Editing a nanobody against a YjbQ family protein

The target is a YjbQ family protein from Spirochaetota, possibly a single domain of it: MTKISINTLKNENIIDITDKVNEEIAKNKMTEGEIFLYLPHTTCALVVTEKTDSAYKYDFLKASKEMVKNYAFKHVGGNGEAHFKAAVFGTSRNLIVSNGKLLLGEWQGIFLVEFDGPRNREIMIKFRA

The starting binder is a nanobody, numbered sequentially along its chain: EVQLLESGGGLVQPGGSLRLSCAASGRTSGITDMAWFRQAPGKERELVSEIFPKDYTRYADSVKGRFTISRDNSKNTLYLQMNSLKPEDTAVYYCNAEARIRGSDRYYWGQGTLVTVSS

Computed backbone of the complex, before any changes:
Amino acid sequence: MTKISINTLKNENIIDITDKVNEEIAKNKMTEGEIFLYLPHTTCALVVTEKTDSAYKYDFLKASKEMVKNYAFKHVGGNGEAHFKAAVFGTSRNLIVSNGKLLLGEWQGIFLVEFDGPRNREIMIKFRA
Amino acid sequence: EVQLLESGGGLVQPGGSLRLSCAASGRTSGITDMAWFRQAPGKERELVSEIFPKDYTRYADSVKGRFTISRDNSKNTLYLQMNSLKPEDTAVYYCNAEARIRGSDRYYWGQGTLVTVSS
């Protein structure tokens, strides 16, 4: 099992990690199999979504805020909406490796979504041939 | 390969205005979104405002209604109009650009410009 470390720079952001994951696949020398990605965090998420339109980054972030705008969270730490959004979007993904890289559709990338940054985020990776 | 140069900082009284500029040069065709961050003495760098493709914008709560981010793509220049300035706006202001190069995100920073709001 290996990990990727990312320093997020903004309170909320969506960061393409596809190349970083493919680099770890190459280091592992996996050509075919499965990869399990896991965030040991409660305020960021992993998503597979559209990668080609940079304006979609704005849509994703704004829609996520609109999803919770009418609820006053009671969480003592003050970041209850970040915990909720991370849980909704999910903190793990199981993906296919083929020909030495992630098997993704033409429009897909794998993204780290930050809801409570800036922070150091770790992405745990388990390979299953 | 993207260089960012901020200008327009200075000393201003509370309630005053400043306009910051950030000129981008180099391989600017890959730039997707640009932002202003600021860092006050002894504090962490924080996002002030961001402009996305098609000129959608977002702002930190502390500056909404007072600051306006914009850009001129023909000049590769980002602007921040700062009105109704307060002492708590005192900081070094940094320009940031995110660029998509070969399917990877790249981040570029300027050197910063100092804004001082003091009576």
């Amino acid at each position: 099992m290996t990990k990727i470390s990312i320093n997020t720079l903004k309170n909320e952001n969506i960061i393409d990690i596809t190349d970083k994951v493919n680099e770890e696949i190459a280091k592992n020398k996996m050509t075919e199999g499965e990869i399990f990605l896991y965030l040991p965090h409660t305020t960021c998420a992993l998503v597979v979504t559209e990668k080609t339109d940079s304006a979609y980054k704005y849509d994703f972030l704004k829609a996520s805020k609109e999803m919770v705008k009418n609820y006053a969270f009671k969480h003592v730490g003050g970041n209850g909406e970040a915990h909720f959004k991370a849980a909704v979007f999910g903190t793990s993904r199981n993906l296919i490796v083929s020909n030495g890289k992630l098997l993704l559709g033409e429009w897909q990338g794998i993204f780290l979504v930050e809801f409570d940054g800036p922070r150091n985020r770790e992405i745990m990776i388990k390979f299953r041939a | 390969e993207v260089q960012l140069l901020e200008s327009g900082g200075g000393l201003v009284q509370p309630g005053g205005s400043l306009r910051l500029s950030c000129a981008a040069s180099g391989r600017t065709s890959g730039i997707t979104d640009m932002a202003w961050f600021r860092q006050a003495p002894g504090k962490e760098r924080e996002l002030v405002s961001e402009i996305f493709p098609k000129d959608y914008t977002r702002y930190a709560d502390s500056v909404k209604g007072r600051f306006t981010i914009s850009r001129d793509n023909s000049k590769n220049t980002l602007y921040l109009q700062m009105n109704s300035l307060k002492p708590e706006d005192t900081a070094v202001y940094y320009c940031n650009a995110e660029a998509r190069i070969r399917g990877s995100d790249r981040y570029y920073w300027g050197q910063g410009t100092l804004v001082t709001v003091s009576s």

All structures and binding outcomes here come from computation, and none is an experimental measurement.

The first design makes the edit F52Y in the binder's CDR2 and is predicted to bind more weakly than the start. F52 packs against K57 and Y58 on a target helix. Tyrosine keeps the ring and adds a hydroxyl, but the variant has no reliable modelled pose, so contacts cannot explain the loss. The edit is dropped.

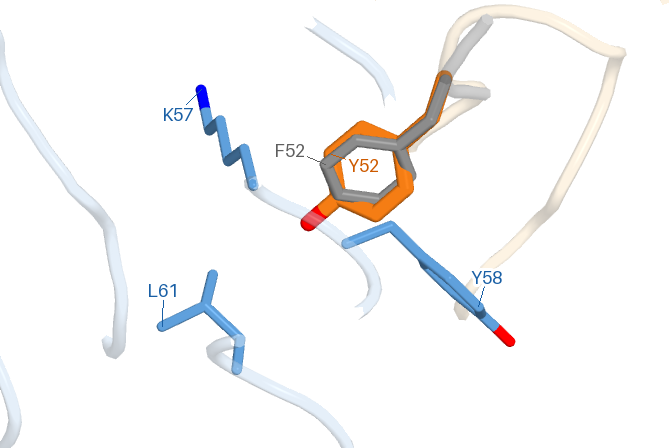
F52Y beside target K57, Y58 and L61, with the old side chain in gray, the new one in orange and target residues in blue. Only one of the repeated predictions is pictured each time, with dashes for its possible hydrogen bonds; only those that persist from model to model count as bonds in the text.

Pairing F52Y with Y56L, also in CDR2, again scores below the start. Binder Y56 lies against target Y58, and leucine offers a branched surface in place of its flat ring. Aromatic packing may be lost, although no dependable pose confirms this. Neither edit is kept.

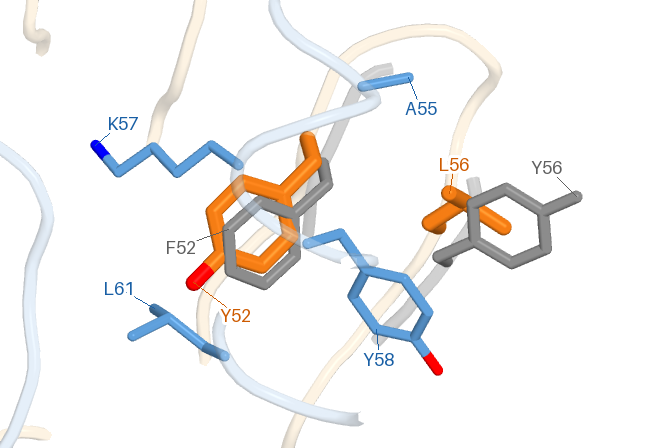
F52Y and Y56L with target A55, K57, Y58 and L61.

The CDR2 edits E50W and Y56Q are predicted to impair binding greatly. Binder E50 packs against K10 in a target loop and forms a salt bridge with it. Tryptophan is bulky and uncharged, while glutamine removes the ring beside target Y58. Either could be costly, but the complex is too uncertain to tell, and the start stays in place.

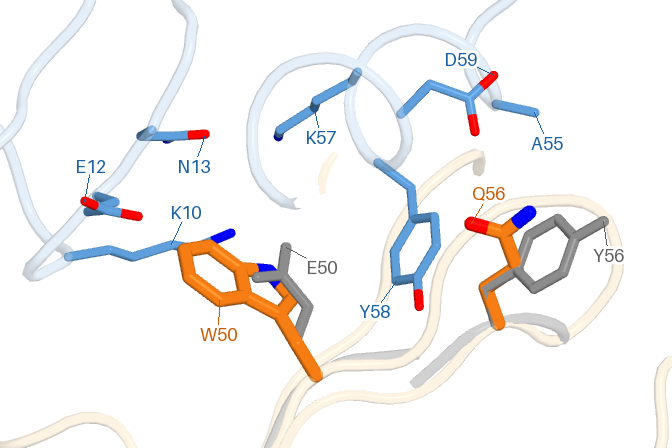
E50W and Y56Q, laid onto the earlier pose, with target K10, E12, N13, A55, K57, Y58 and D59.

A design with T32Q, F52W, R102K and D105K is expected to be a much weaker binder. Before the edits, T32 in CDR1 rests on target S54 and F52 on the same helix. In CDR3, R102 only grazes target D19, and D105 hydrogen bonds to the backbone of target D16. The edits enlarge both helix contacts and reverse the charge at 105. With no credible pose, the loss cannot be traced to any one, and all are discarded.

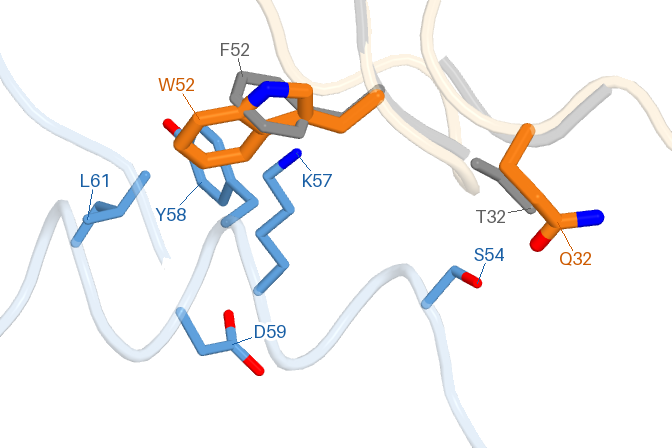
F52W and T32Q, laid onto the earlier pose, with target S54, K57, Y58, D59 and L61.

D33Y in CDR1 and R58N in CDR2 together score far below the start. Binder D33 forms salt bridges with target K10 and K57. Binder R58 hydrogen bonds to the backbone of target E12, though its charge sits unfavorably near K10. Losing the acid without a replacement may outweigh any relief of that repulsion, but the variant's placement is unresolved. It is set aside.

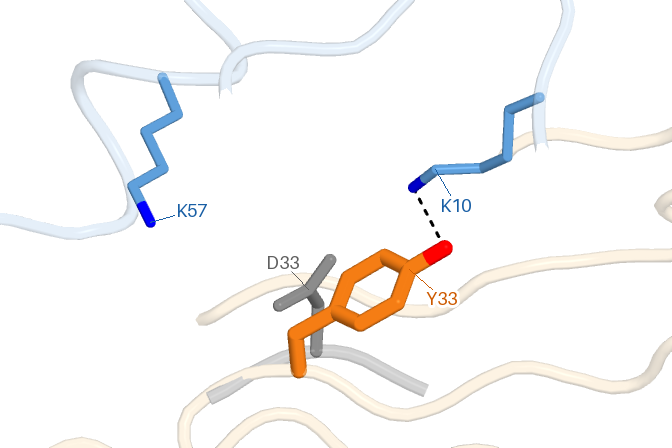
D33Y with target K10 and K57.

Combining T32K, D33S, N96I and Y107W is predicted to destabilize the complex severely. In CDR3, N96 has no lasting target contact, and Y107 packs on target L9. The CDR1 edits remove the acid that pairs with the target's lysines and put a positive charge next door. Repulsion is plausible, though no trustworthy pose demonstrates it, and the individual edits cannot be judged. None is retained.

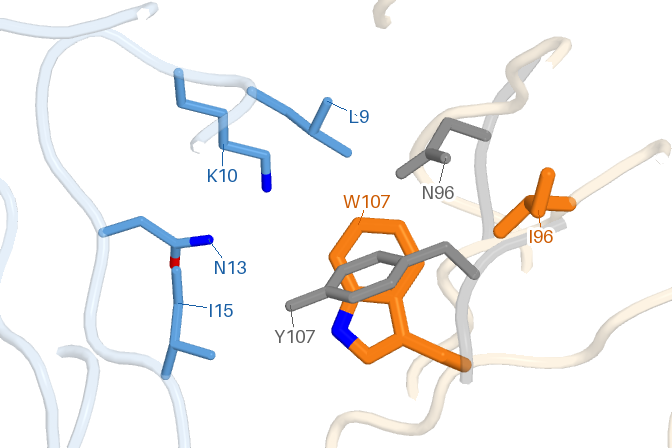
Y107W and N96I with target L9, K10, N13 and I15.

With F52I and D105H, the nanobody is predicted to bind more weakly. Isoleucine removes the ring against target K57 and Y58, and histidine replaces the short side chain at the backbone of target D16. The model gives no firm pose to separate these effects, so the start remains the best design so far.

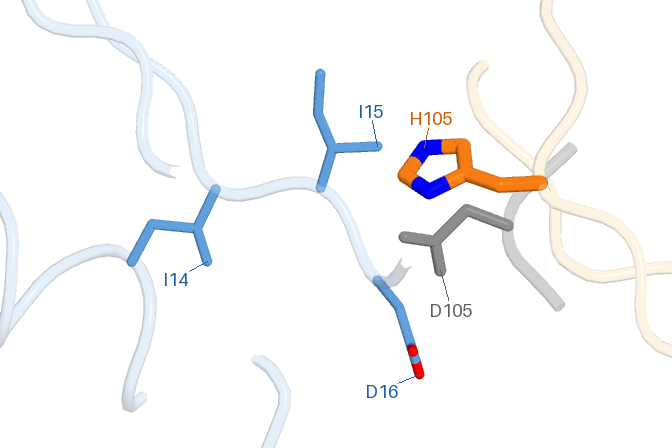
D105H with target I14, I15 and D16.

The CDR3 edits G103S and D105T are predicted to improve binding. G103 scarcely reaches target D16 and D19, whereas S103 packs on T18 and hydrogen bonds with D19, including backbone to backbone. T105 preserves the hydrogen bond to the D16 backbone and adds packing on target I15. Threonine seems suited to this strand because it carries both a hydroxyl and a methyl group, and it removes a negative charge near acidic D16. Elsewhere, binder R100 gains packing on D16, Y107 hydrogen bonds to target N13, and R58 no longer crowds K10. The edits share the credit, and both are carried forward.

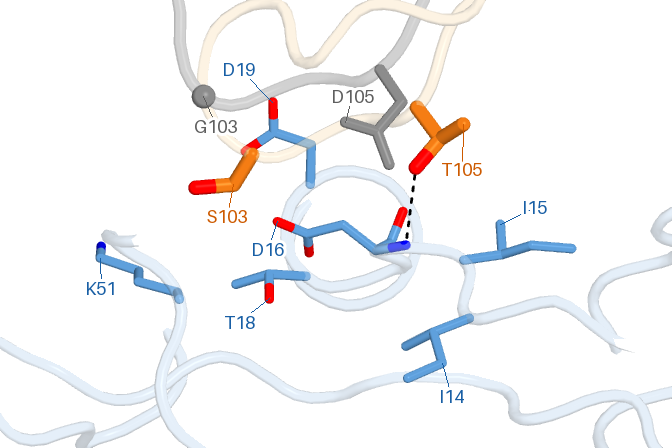
G103S and D105T with target I14, I15, D16, T18, D19 and K51.

Adding F52Y, R100N, S104A and Y107W gives a design that scores above the best design so far. W107 gives up the hydrogen bond to target N13 but spreads over I6, L9 and I15, a hydrophobic patch that suits a larger ring. Y52 packs on target Y58, and binder P53 shifts there from S54 and A55. In CDR3, N100 loses arginine's salt bridge with target D16 and hydrogen bond to the K51 backbone, while A104 loses packing on D19. The broader hydrophobic contact may repay these losses, though no edit is isolated. All are kept, including F52Y, which scores below the start when made alone: an edit's effect can depend on its company.

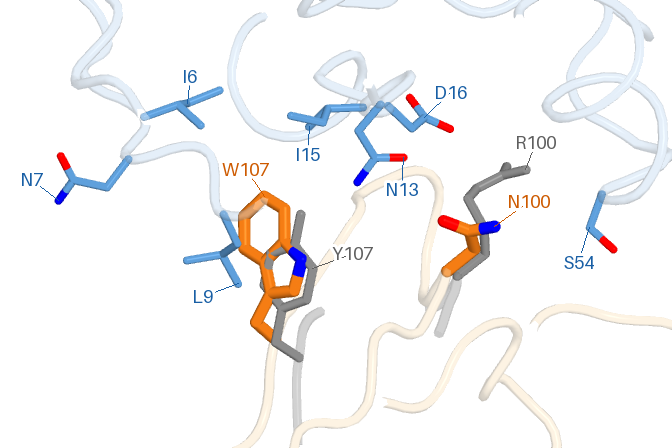
Y107W and R100N with target I6, N7, L9, N13, I15, D16 and S54.

The set D33W, R58N, E98N and R106K is expected to make a far weaker binder. Binder D33 pairs with target K10 and K57. In CDR3, E98 pairs with K57 and hydrogen bonds to N13, and R106 pairs with target D19. Binder R58 sits near the like charge of target K65. Removing both acidic partners of K57 is a likely cost, but this is inference without a settled pose. The edits are rejected.

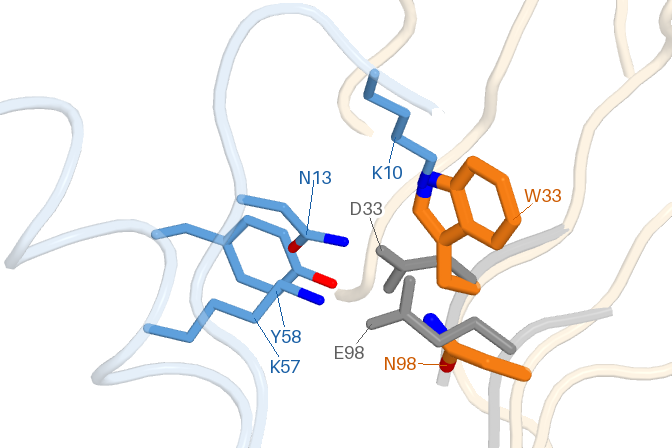
E98N and D33W, laid onto the earlier pose, with target K10, N13, K57 and Y58.

P53L, a single edit in CDR2, is predicted to stabilize the complex. Proline packs on target Y58, and leucine reaches both Y58 and A55. The longer hydrophobic side chain probably covers more of the helix, although releasing proline's backbone constraint could also matter. This becomes the best design so far.

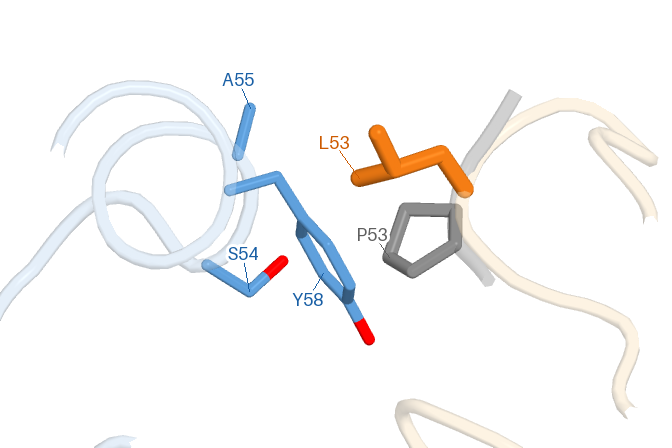
P53L with target S54, A55 and Y58.

With T32E and D33I in CDR1, the binder is predicted to bind more tightly. T32 only brushes target S54, whereas E32 packs on it and forms a salt bridge with K57. I33 makes little contact, giving up aspartate's salt bridges and its hydrogen bond to target Y58. The acid has in effect moved one position, which may be why D33 is dispensable here. Binder L47 gains packing on target K10, and binder Y56 and R58 on target Y58, while L53 leaves A55 and Y58 and R106 loses its salt bridge. Both edits are carried forward.

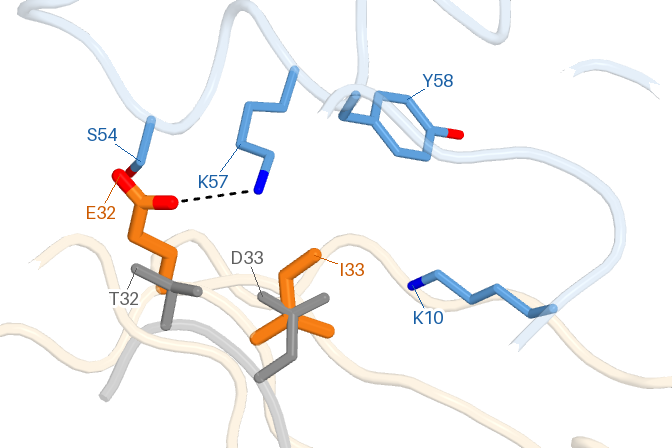
D33I and T32E with target K10, S54, K57 and Y58.

E32Y, L53I, R102Y and S103G together score far below the best design so far. Binder L53 and R102 are only marginally in contact. E32, however, pairs with target K57, and S103 packs on T18 and makes backbone hydrogen bonds with T18 and D19. Tyrosine cannot supply the charge, and glycine may loosen the loop, but no convincing pose tests either idea. The edits are dropped.

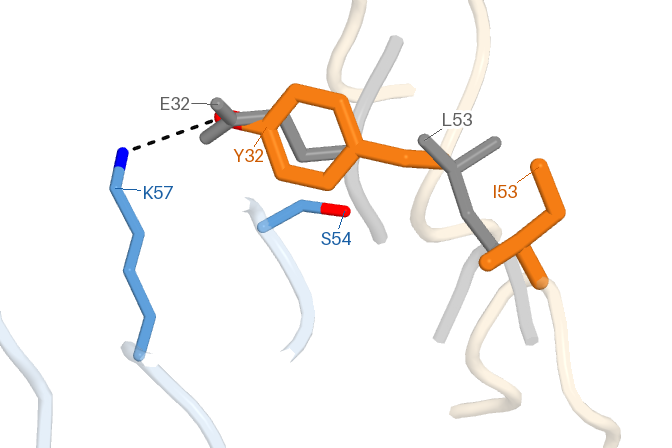
E32Y and L53I with target S54 and K57.

The pair I33L and Y56L is predicted to impair binding. Binder position 33 stays at the fringe of the interface. Y56 covers target A55 and Y58, whereas L56 reaches only Y58, so reduced coverage of the helix is a reasonable, though unisolated, explanation. Neither edit is kept.

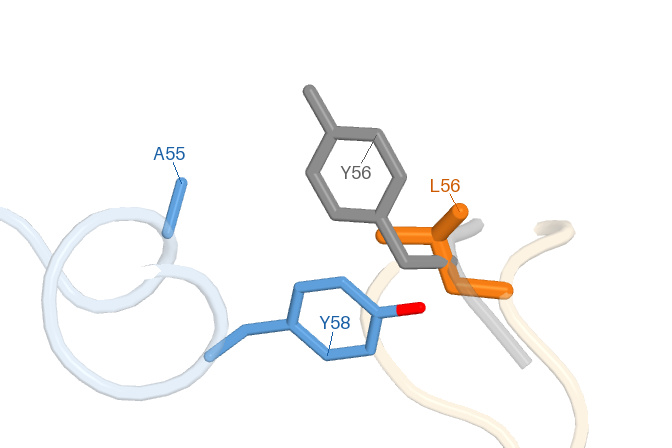
Y56L with target A55 and Y58.

I33L with W107Y is expected to give a much weaker binder. L33 again makes little contact. Y107 keeps target L9 and regains the hydrogen bond to N13, but loses tryptophan's packing on I15. Elsewhere, binder E32 loses its salt bridge with K57, L47 its packing on K10, and N100 its hydrogen bond to D16. New contacts from binder Y52 to target S54 and A55, and from S103 to K51, apparently do not compensate. The larger drop than with I33L and Y56L suggests that the tryptophan matters, and the design is discarded.

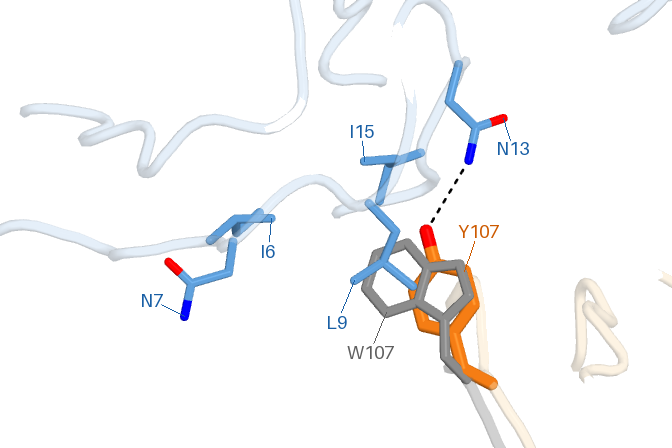
W107Y with target I6, N7, L9, N13 and I15.

The best design overall carries T32E, D33I, F52Y, P53L, R100N, G103S, S104A, D105T and Y107W. It has a confidently modelled interface and is predicted to bind far more tightly than the start.

Its sequence is: EVQLLESGGGLVQPGGSLRLSCAASGRTSGIEIMAWFRQAPGKERELVSEIYLKDYTRYADSVKGRFTISRDNSKNTLYLQMNSLKPEDTAVYYCNAEANIRSATRWYWGQGTLVTVSS

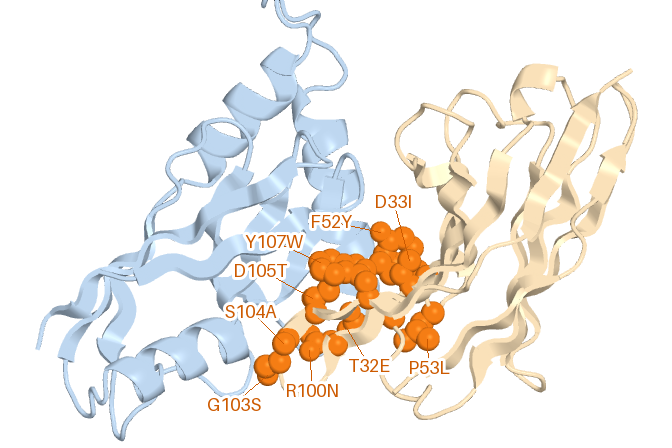
The final complex, with the target in pale blue, the binder in pale orange and side chains that differ from the start as orange spheres.

The predictions favor a binder that meets the target's lysines with acids: E50 for K10, and E32 and E98 for K57. They favor aromatic rings at binder positions 52 and 56 against the helix bearing A55 and Y58. Leucine is preferred to proline at 53, although its contacts later fade. Along the target's I15 to D19 stretch, small polar side chains at binder positions 100, 103 and 105 combine packing with hydrogen bonds. Tryptophan at 107 covers target L9 and I15, supported on L9 by framework F37 and W109.

The predictions disfavor designs that strip acids from the lysines without replacement, add positive charge beside them, or remove the rings at 52, 56 or shrink the one at 107. Most of this evidence comes from combined edits, so it supports the pattern more firmly than any single substitution.